# Nanobody substitutions against 1,4-dihydroxy-2-naphthoyl-CoA hydrolase

The target is 1,4-dihydroxy-2-naphthoyl-CoA hydrolase from Actinomycetota.

Target sequence: MLRTAGTLVERMGIELVEAAPERLVATMPVAGNTQPYGLLHGGASVVLAETLGSVGAALHAGPDRVAVGVDVNATHHRAVREGTVTGTAEPLHLGRTTASYQVVVTDEAGRRVCTARITSQLRDAPPR

Starting nanobody, numbered sequentially along the chain: QVQLQESGGGLVQPGGSLRLSCIASGRTSSIAPIGWFRQVPGKERTFVSGINWRKGSAYYVNSVKGRFTISRDRAKNTVYLQMNSLKPEDTAVYYCAAYDIAGIRFYWGQGTQVTVSS

This is the structural model for those sequences.
């Protein structure tokens, strides 16, 4: 029997909706990702943003390179108590050795919840 | 792991059509989304079209909108790219890519050649 360890993305309910180097979108439920007062944990927004930035960098890198996260910056603007948040990533820079994405997390009304910048370094993958 | 197998490429005249298929096998329950990229020799691989695996919503690069249609058959773990009104600039190797949401990485197929020439 195969045992599958859950990833943070799976545990947090993050669902990738669109994935292109120019635009990525993912959703995440508030339920199960709250801080002790019942609001969406700020760190959960950061995981959503990091995920989007990392996926974008990996898409840009292609099969022969790997992307390694090197910087995360996030600012939290608005609390969310329930429902689903959406992260939308768009590139700031897609280079040969560096990829950087801005991610905006919004609530169901489209209000800005978090703004993040994710920077990744691109390196050659080892031969297979 | 997830394995992707493309098929359906070939030689076609300008204005013609081709349908590409990408069959996903292995641990497919964590796949999303699936999309198509293309690469001309000496140039970088570029995005063509993607589809949300669960909801079926499609998105396209501007240069193929109205000409290409992506669709999926979840029962067969297959994604299709219907390419109509083909132009010589569509000539490329077409790759299927999928993301394993278990966090492992993108999986890429071996590619299928599309050549649009008189």
């Amino acid at each position: 029997m195969l045992r599958t360890a859950g990833t943070l993305v799976e545990r947090m309910g993050i669902e990738l909706v669109e994935a292109a180097p120019e635009r990525l979108v993912a959703t995440m439920p508030v339920a199960g990702n709250t801080q002790p007062y019942g609001l969406l944990h700020g760190g959960a927004s950061v995981v959503l943003a990091e995920t989007l930035g990392s996926v974008g960098a990996a898409l840009h890198a292609g099969p022969d390179r790997v992307a390694v996260g090197v910087d995360v910056n996030a600012t939290h603007h608005r609390a969310v108590r329930e429902g689903t948040v959406t992260g939308t990533a768009e590139p700031l820079h897609l280079g040969r050795t560096t990829a950087s994405y801005q991610v905006v997390v919004t609530d169901e009304a489209g209000r800005r919840v978090c703004t993040a910048r994710i920077t990744s370094q691109l390196r050659d993958a080892p031969p297979r | 792991q997830v394995q992707l197998q493309e098929s359906g490429g070939g030689l076609v005249q300008p204005g013609g059509s081709l349908r590409l298929s990408c069959i996903a096998s292995g641990r497919t329950s964590s796949i999303a989304p699936i999309g198509w990229f293309r690469q001309v020799p000496g140039k970088e691989r570029t995005f063509v079209s993607g589809i949300n695996w669960r909801k079926g919503s499609a998105y396209y690069v501007n240069s193929v909108k109205g000409r290409f249609t992506i669709s999926r058959d979840r029962a067969k773990n297959t994604v299709y790219l219907q390419m109509n009104s083909l132009k010589p600039e569509d000539t490329a190797v077409y790759y299927c890519a999928a993301y394993d949401i278990a966090g492992i990485r993108f999986y890429w197929g071996q590619g299928t050649q599309v050549t649009v020439s008189s």

All structures and binding changes here are computed, not measured.

## CDR3 and the target's Val55 helix

The first variant carries F106W, replacing a CDR3 phenylalanine that rests on target Val55, Ala58 and Leu59. For this binder, the substitution is predicted to help binding, and it enters the working design. Trp106 keeps those contacts, reaches target Ala19 and hydrogen-bonds to the Val55 backbone. The indole probably gains by offering both a broader face and an NH donor.

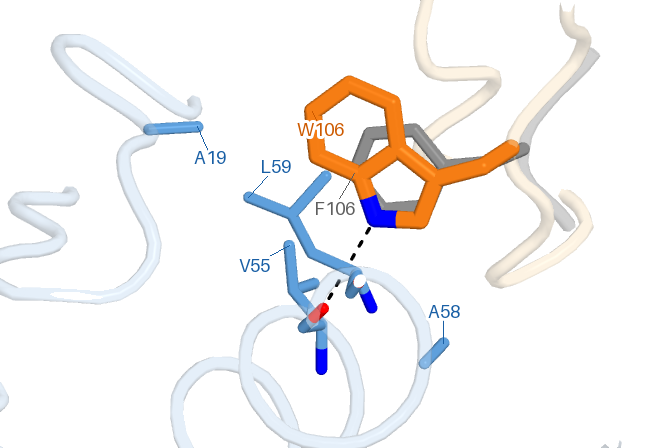
F106W beside target Ala19, Val55, Ala58 and Leu59, with the old side chain gray, the new one orange and target residues blue. Each close-up shows one of several predicted models, with close polar atoms joined by dashes; the text counts only contacts that most of the models share.

S29V, Y99M and I101V change residues that touch, respectively, target Met1, Leu16 with Val55, and Val9. The binder ends up binding far worse in the prediction, so the set is dropped. The pose shifts, and binder Met99 lies against target Val55, Ala58 and Leu59, away from Leu16. A ring spanning target strand and helix may be what is missing.

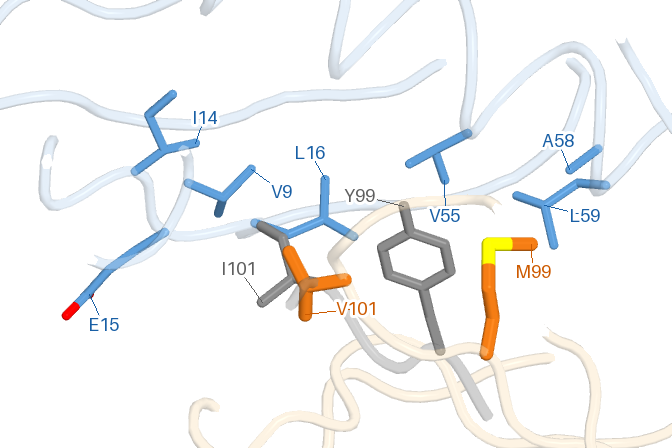
Y99M and I101V near target Val9, Leu16, Val55, Ala58 and Leu59.

R54D, Y99W and I104S alter the salt bridge to target Glu15, the ring on Leu16 and Val55, and a contact with Ser54. With these present, the binder's hold is expected to loosen greatly. Binder Asp54 and Ser104 find no lasting partners, while Trp99 trades target Leu16 for Ala58 in a shifted pose. The indole may be too bulky for this site.

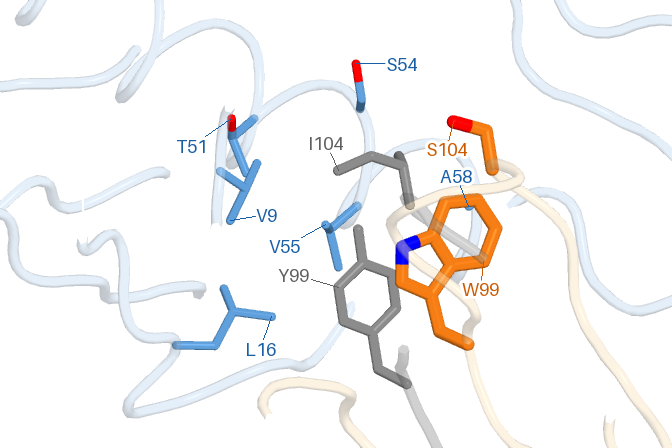
Y99W and I104S near target Leu16, Ser54, Val55 and Ala58.

## CDR2 and the target's strand

In S29R, Y59R and A102P, the main contact at stake is binder Tyr59, which lies on target Glu18 and Ala19 and hydrogen-bonds to the Ala19 backbone. Binder Ser29 meets target Met1, and Ala102 grazes Thr4 and Thr7. The trio makes for a far worse predicted binder. No reliable pose emerges, so losing the tyrosine and constraining CDR3 with proline are only possible causes.

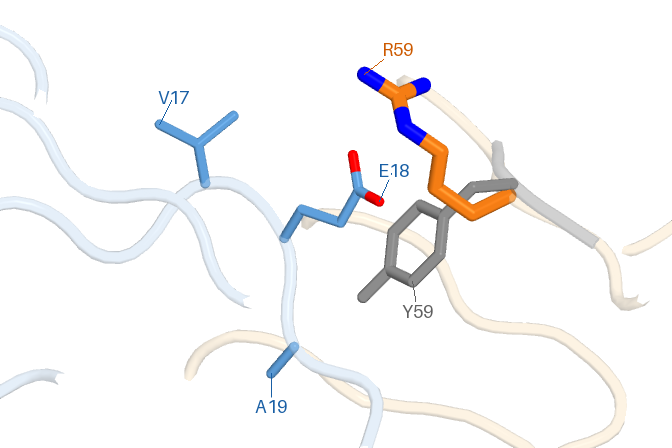
Y59R overlaid on the earlier design's pose, beside target Val17, Glu18 and Ala19.

Next, S29W, R54T and Y59I replace the partners of target Met1, Glu15, and Glu18 with Ala19. The predicted call is sharply reduced binding. Again the binder cannot be placed with confidence. Both this variant and the previous one change binder Ser29 and Tyr59, and I suspect the more closely engaged tyrosine.

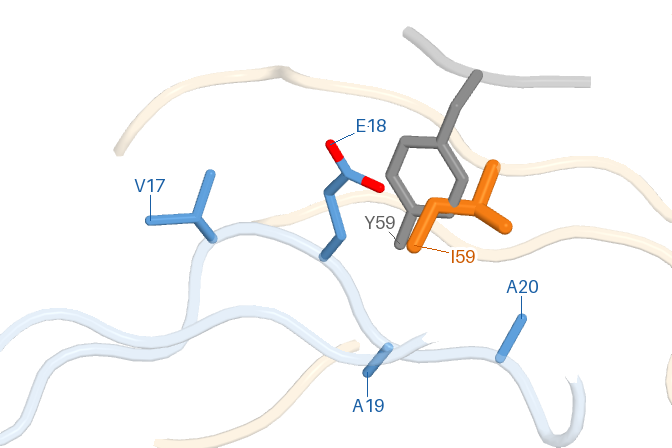
Y59I beside target Val17, Glu18, Ala19 and Ala20.

## The loops around target Leu16

Y99F and I104S remove the hydroxyl from the ring on target Leu16 and Val55 and shorten the side chain against target Ser54. For this binder, the pair is computed to be roughly neutral and is not kept. Binder Phe99 preserves the packing while Ser104 loses contact, suggesting that neither the hydroxyl nor the isoleucine contributes much.

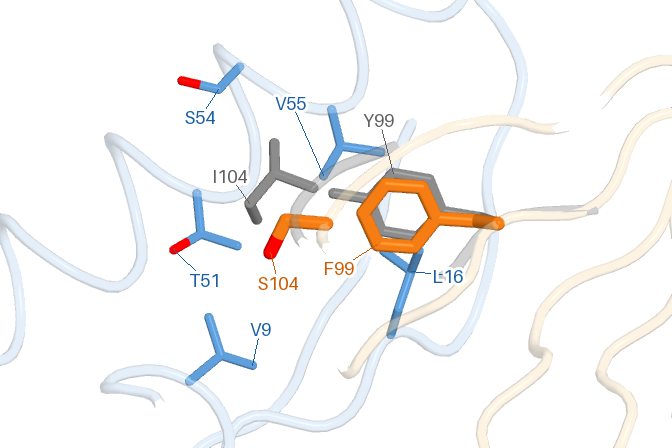
Y99F and I104S near target Leu16, Ser54 and Val55.

I101E and A102I replace an isoleucine on target Val9 and an alanine brushing Thr4 and Thr7. The modelled binder ends up binding about as well as before, and the working design stands. Binder Glu101 only skims target Arg3 and Leu16, while Ile102 leans on Arg3. Lost and gained packing may cancel.

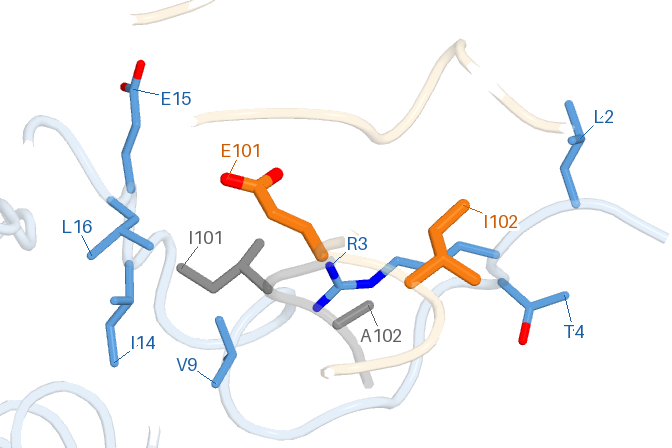
I101E and A102I near target Arg3, Thr4, Val9 and Leu16.

N52Y and Y99F change the asparagine hydrogen-bonded to the target's Val17 backbone and the ring on Leu16 and Val55. With both present, the predicted hold loosens drastically, leaving no trustworthy pose. Since Y99F was tolerated earlier, N52Y is the likelier cause: a tyrosine may not fit where a small amide approaches the backbone.

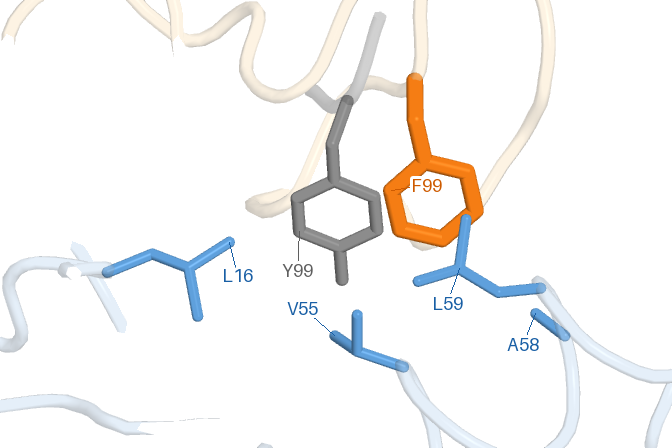
Y99F near target Leu16, Val55, Ala58 and Leu59.

P33I and I101M replace a CDR1 proline on target Leu16 and Ala19 and the isoleucine on Val9. Together they make for a better predicted binder and join Trp106 in the working design. Binder Ile33 adds target Glu18 to the proline's contacts, while binder Met101 and Ala32 settle onto Leu16. Fuller burial of that leucine plausibly helps, though neither substitution can take sole credit.

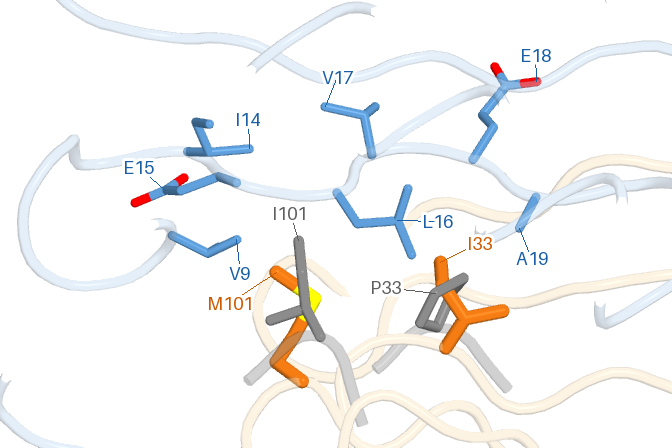
P33I and I101M near target Val9, Leu16, Glu18 and Ala19.

Y59F and Y99R remove the hydroxyl-bearing partner of the target's Ala19 backbone and the ring on Leu16 and Val55. The prediction is reduced binding. In a shifted pose, binder Phe59 lies along the target strand without the hydrogen bond, and Arg99 moves to target Ala58. The lost bond, a charge at a nonpolar site, or both could be responsible.

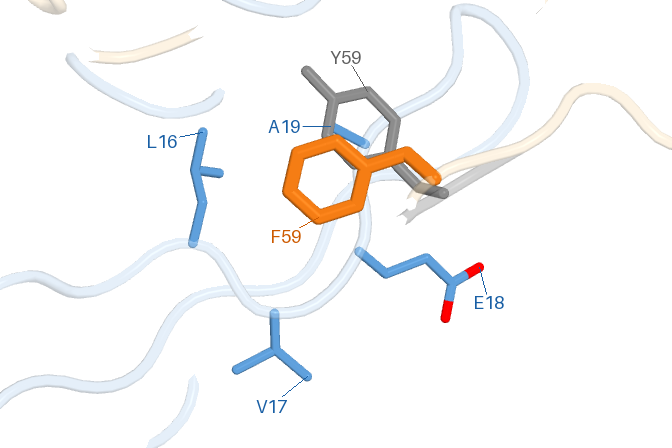
Y59F beside target Leu16 through Ala19, with the old binder overlaid on the new pose.

Y99F, G103A and I104S change the ring on target Leu16 and Val55, a glycine grazing Leu2, and an isoleucine that now lacks a steady partner. For this binder, the set is predicted to help, and all three are carried forward. The contacts stay essentially the same and do not explain the gain. Binder Ala103 might stiffen the loop, but the other two substitutions were neutral in a different background, so its effect is not isolated.

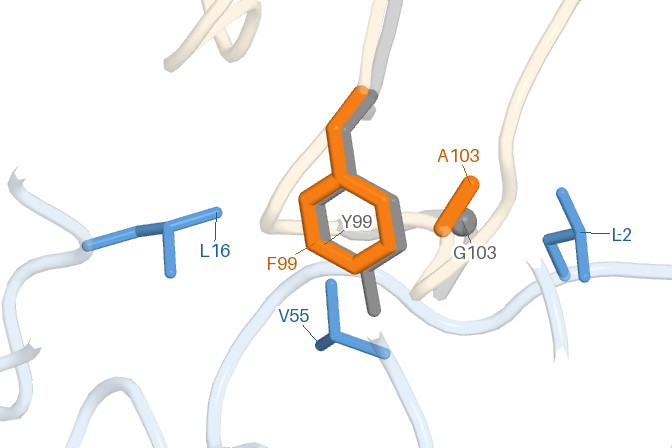
Y99F and G103A near target Leu2, Leu16 and Val55.

## Along the strand from target Glu15 to Ala19

R54N alone removes the arginine that forms a salt bridge with target Glu15. The binder is expected to end up binding about as well as before, and Arg54 stays in the working design. Binder Asn54 makes no persistent contact, so the bridge seems to add little, perhaps because water competes for both charges.

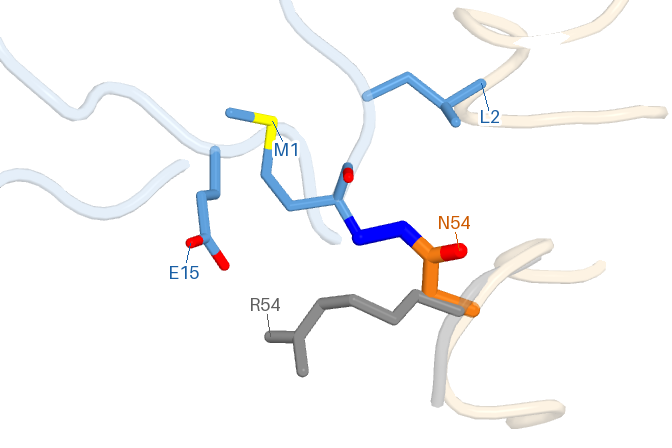
R54N near target Met1, Leu2 and Glu15.

I33M and Y59K replace two residues covering target Glu18 and Ala19, the isoleucine also touching Leu16. With these in place, the modelled hold loosens severely. The pose shifts, binder Met33 retains only target Ala19, Lys59 disengages, and framework Phe37 leaves target Pro21. Flexible chains probably cover this strand less well than a branched side chain and a ring.

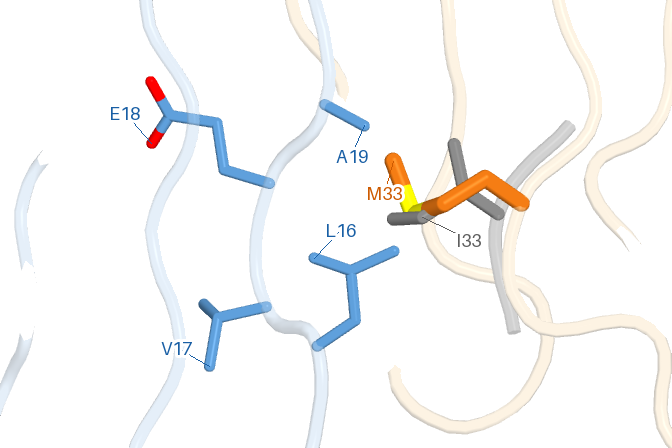
I33M beside target Leu16, Val17, Glu18 and Ala19.

I33T, F99Y and M101Y all change residues touching target Leu16, with binder Met101 now also reaching target Val9. They make for a far worse binder in the prediction. Binder Thr33 loses contact, both new tyrosines touch target Val55 but miss Leu16, and the displaced binder loses the bond from its Asn52 to target Val17. Uncovering Leu16 is a likely cause.

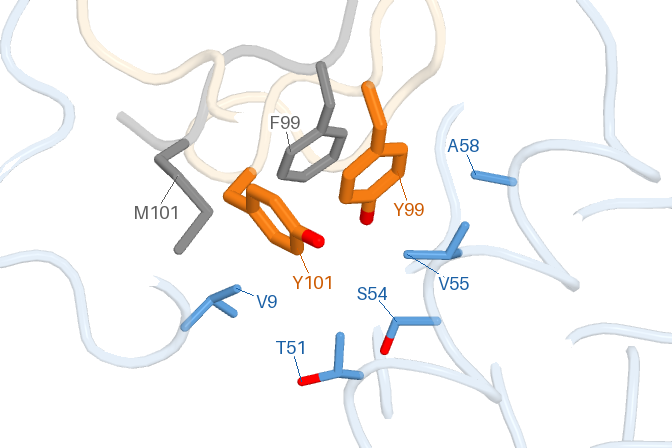
M101Y and F99Y near target Val9, Thr51, Val55 and Ala58, with the old binder overlaid on the new pose.

I33T, N52T and R54W alter the packing on target Leu16, Glu18 and Ala19, hydrogen bonds now reaching the Leu16 and Val17 backbone, and the Glu15 salt bridge. The predicted call is weaker binding. Binder Thr33 only brushes the strand, Thr52 rests on target Val17 without those bonds, and Trp54 meets target Arg3. Binder Lys55 takes over Glu15, apparently too little to compensate, as Phe99 and Met101 also leave the target's Leu16.

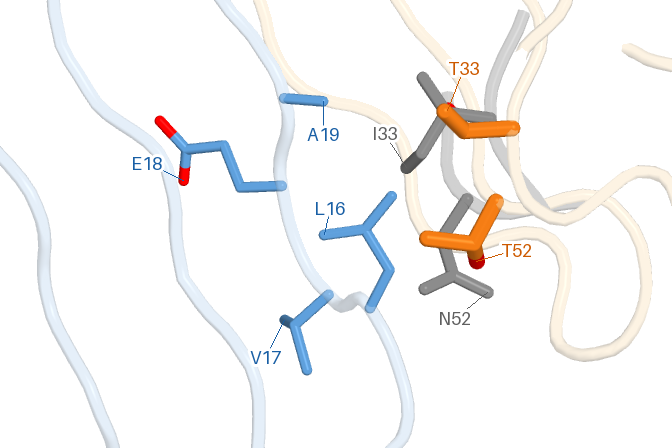
I33T and N52T beside target Leu16, Val17, Glu18 and Ala19.

## Aromatic contacts on helix and strand

W106T replaces the indole that spans target Ala19, Val55, Ala58 and Leu59 and bonds to the Val55 backbone. For this binder, it is predicted to hinder binding. Thr106 keeps only target Ala58 and Leu59, without the hydrogen bond. Together with F106W, this suggests that the site rewards a large ring carrying a donor.

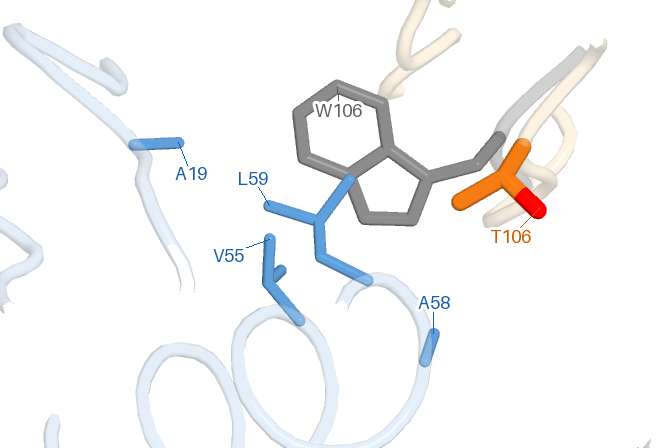
W106T beside target Ala19, Val55, Ala58 and Leu59.

Y59F, F99Y and A102W change the partners of target Glu18 with Ala19, Leu16 with Val55, and Thr4. The binder ends up with worse computed binding, and the working design stands. Binder Phe59 keeps its packing but loses the backbone bond, Tyr99 merely grazes target Val55, and Trp102 skims target Ala5 and Thr7. The missing bond may contribute, as may crowding in CDR3.

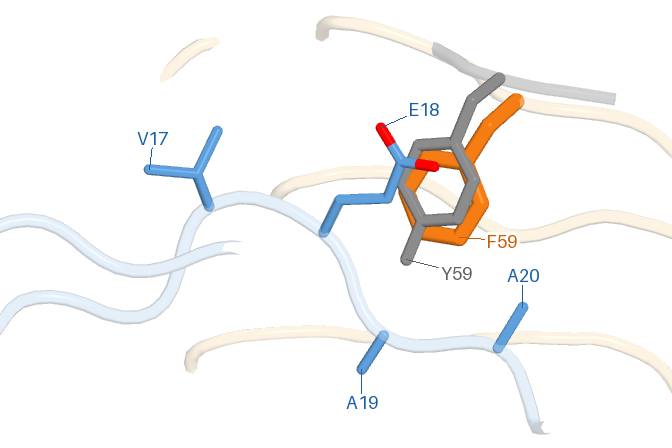
Y59F beside target Val17, Glu18, Ala19 and Ala20.

## The whole interface

The best design carries P33I, Y99F, I101M, G103A, I104S and F106W. It is predicted to bind far better than the start, with a confidently modelled interface.

Final sequence: QVQLQESGGGLVQPGGSLRLSCIASGRTSSIAIIGWFRQVPGKERTFVSGINWRKGSAYYVNSVKGRFTISRDRAKNTVYLQMNSLKPEDTAVYYCAAFDMAASRWYWGQGTQVTVSS

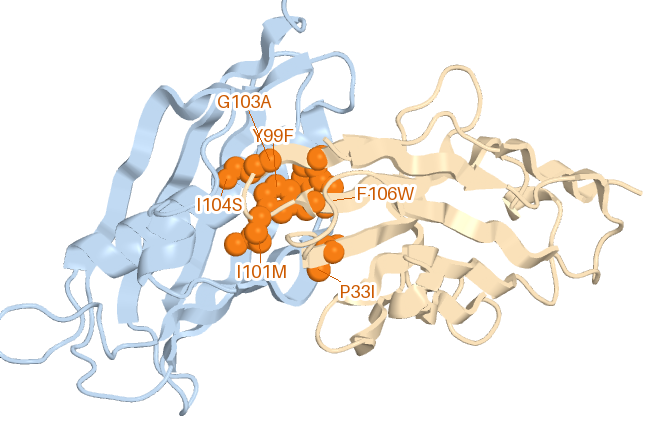
The final complex, with the target pale blue, the binder pale orange and side chains that differ from the start as orange spheres.

The predictions favor a binder that covers the nonpolar surface from target Leu16 and Ala19 across to Val55, Ala58 and Leu59, and hydrogen-bonds to the nearby backbone. Tryptophan at binder position 106 has the clearest support. Variants with several substitutions point to a phenyl ring at 99, with isoleucine at 33 and methionine at 101 helping to enclose target Leu16. They also favor keeping the binder's small Asn52 amide and Tyr59 hydroxyl for bonding to the strand. Framework Phe37, Arg45, Phe47 and Trp108 extend the interface around target Pro21 and Pro63, but were never varied.

The salt bridge from binder position 54 looks dispensable, and small residues serve at 103 and 104. The predictions argue against shrinking Trp106 and, less directly, against replacing Asn52 or Tyr59, putting threonine or methionine at 33, or giving 99 a flexible, charged or oversized side chain that abandons target Leu16.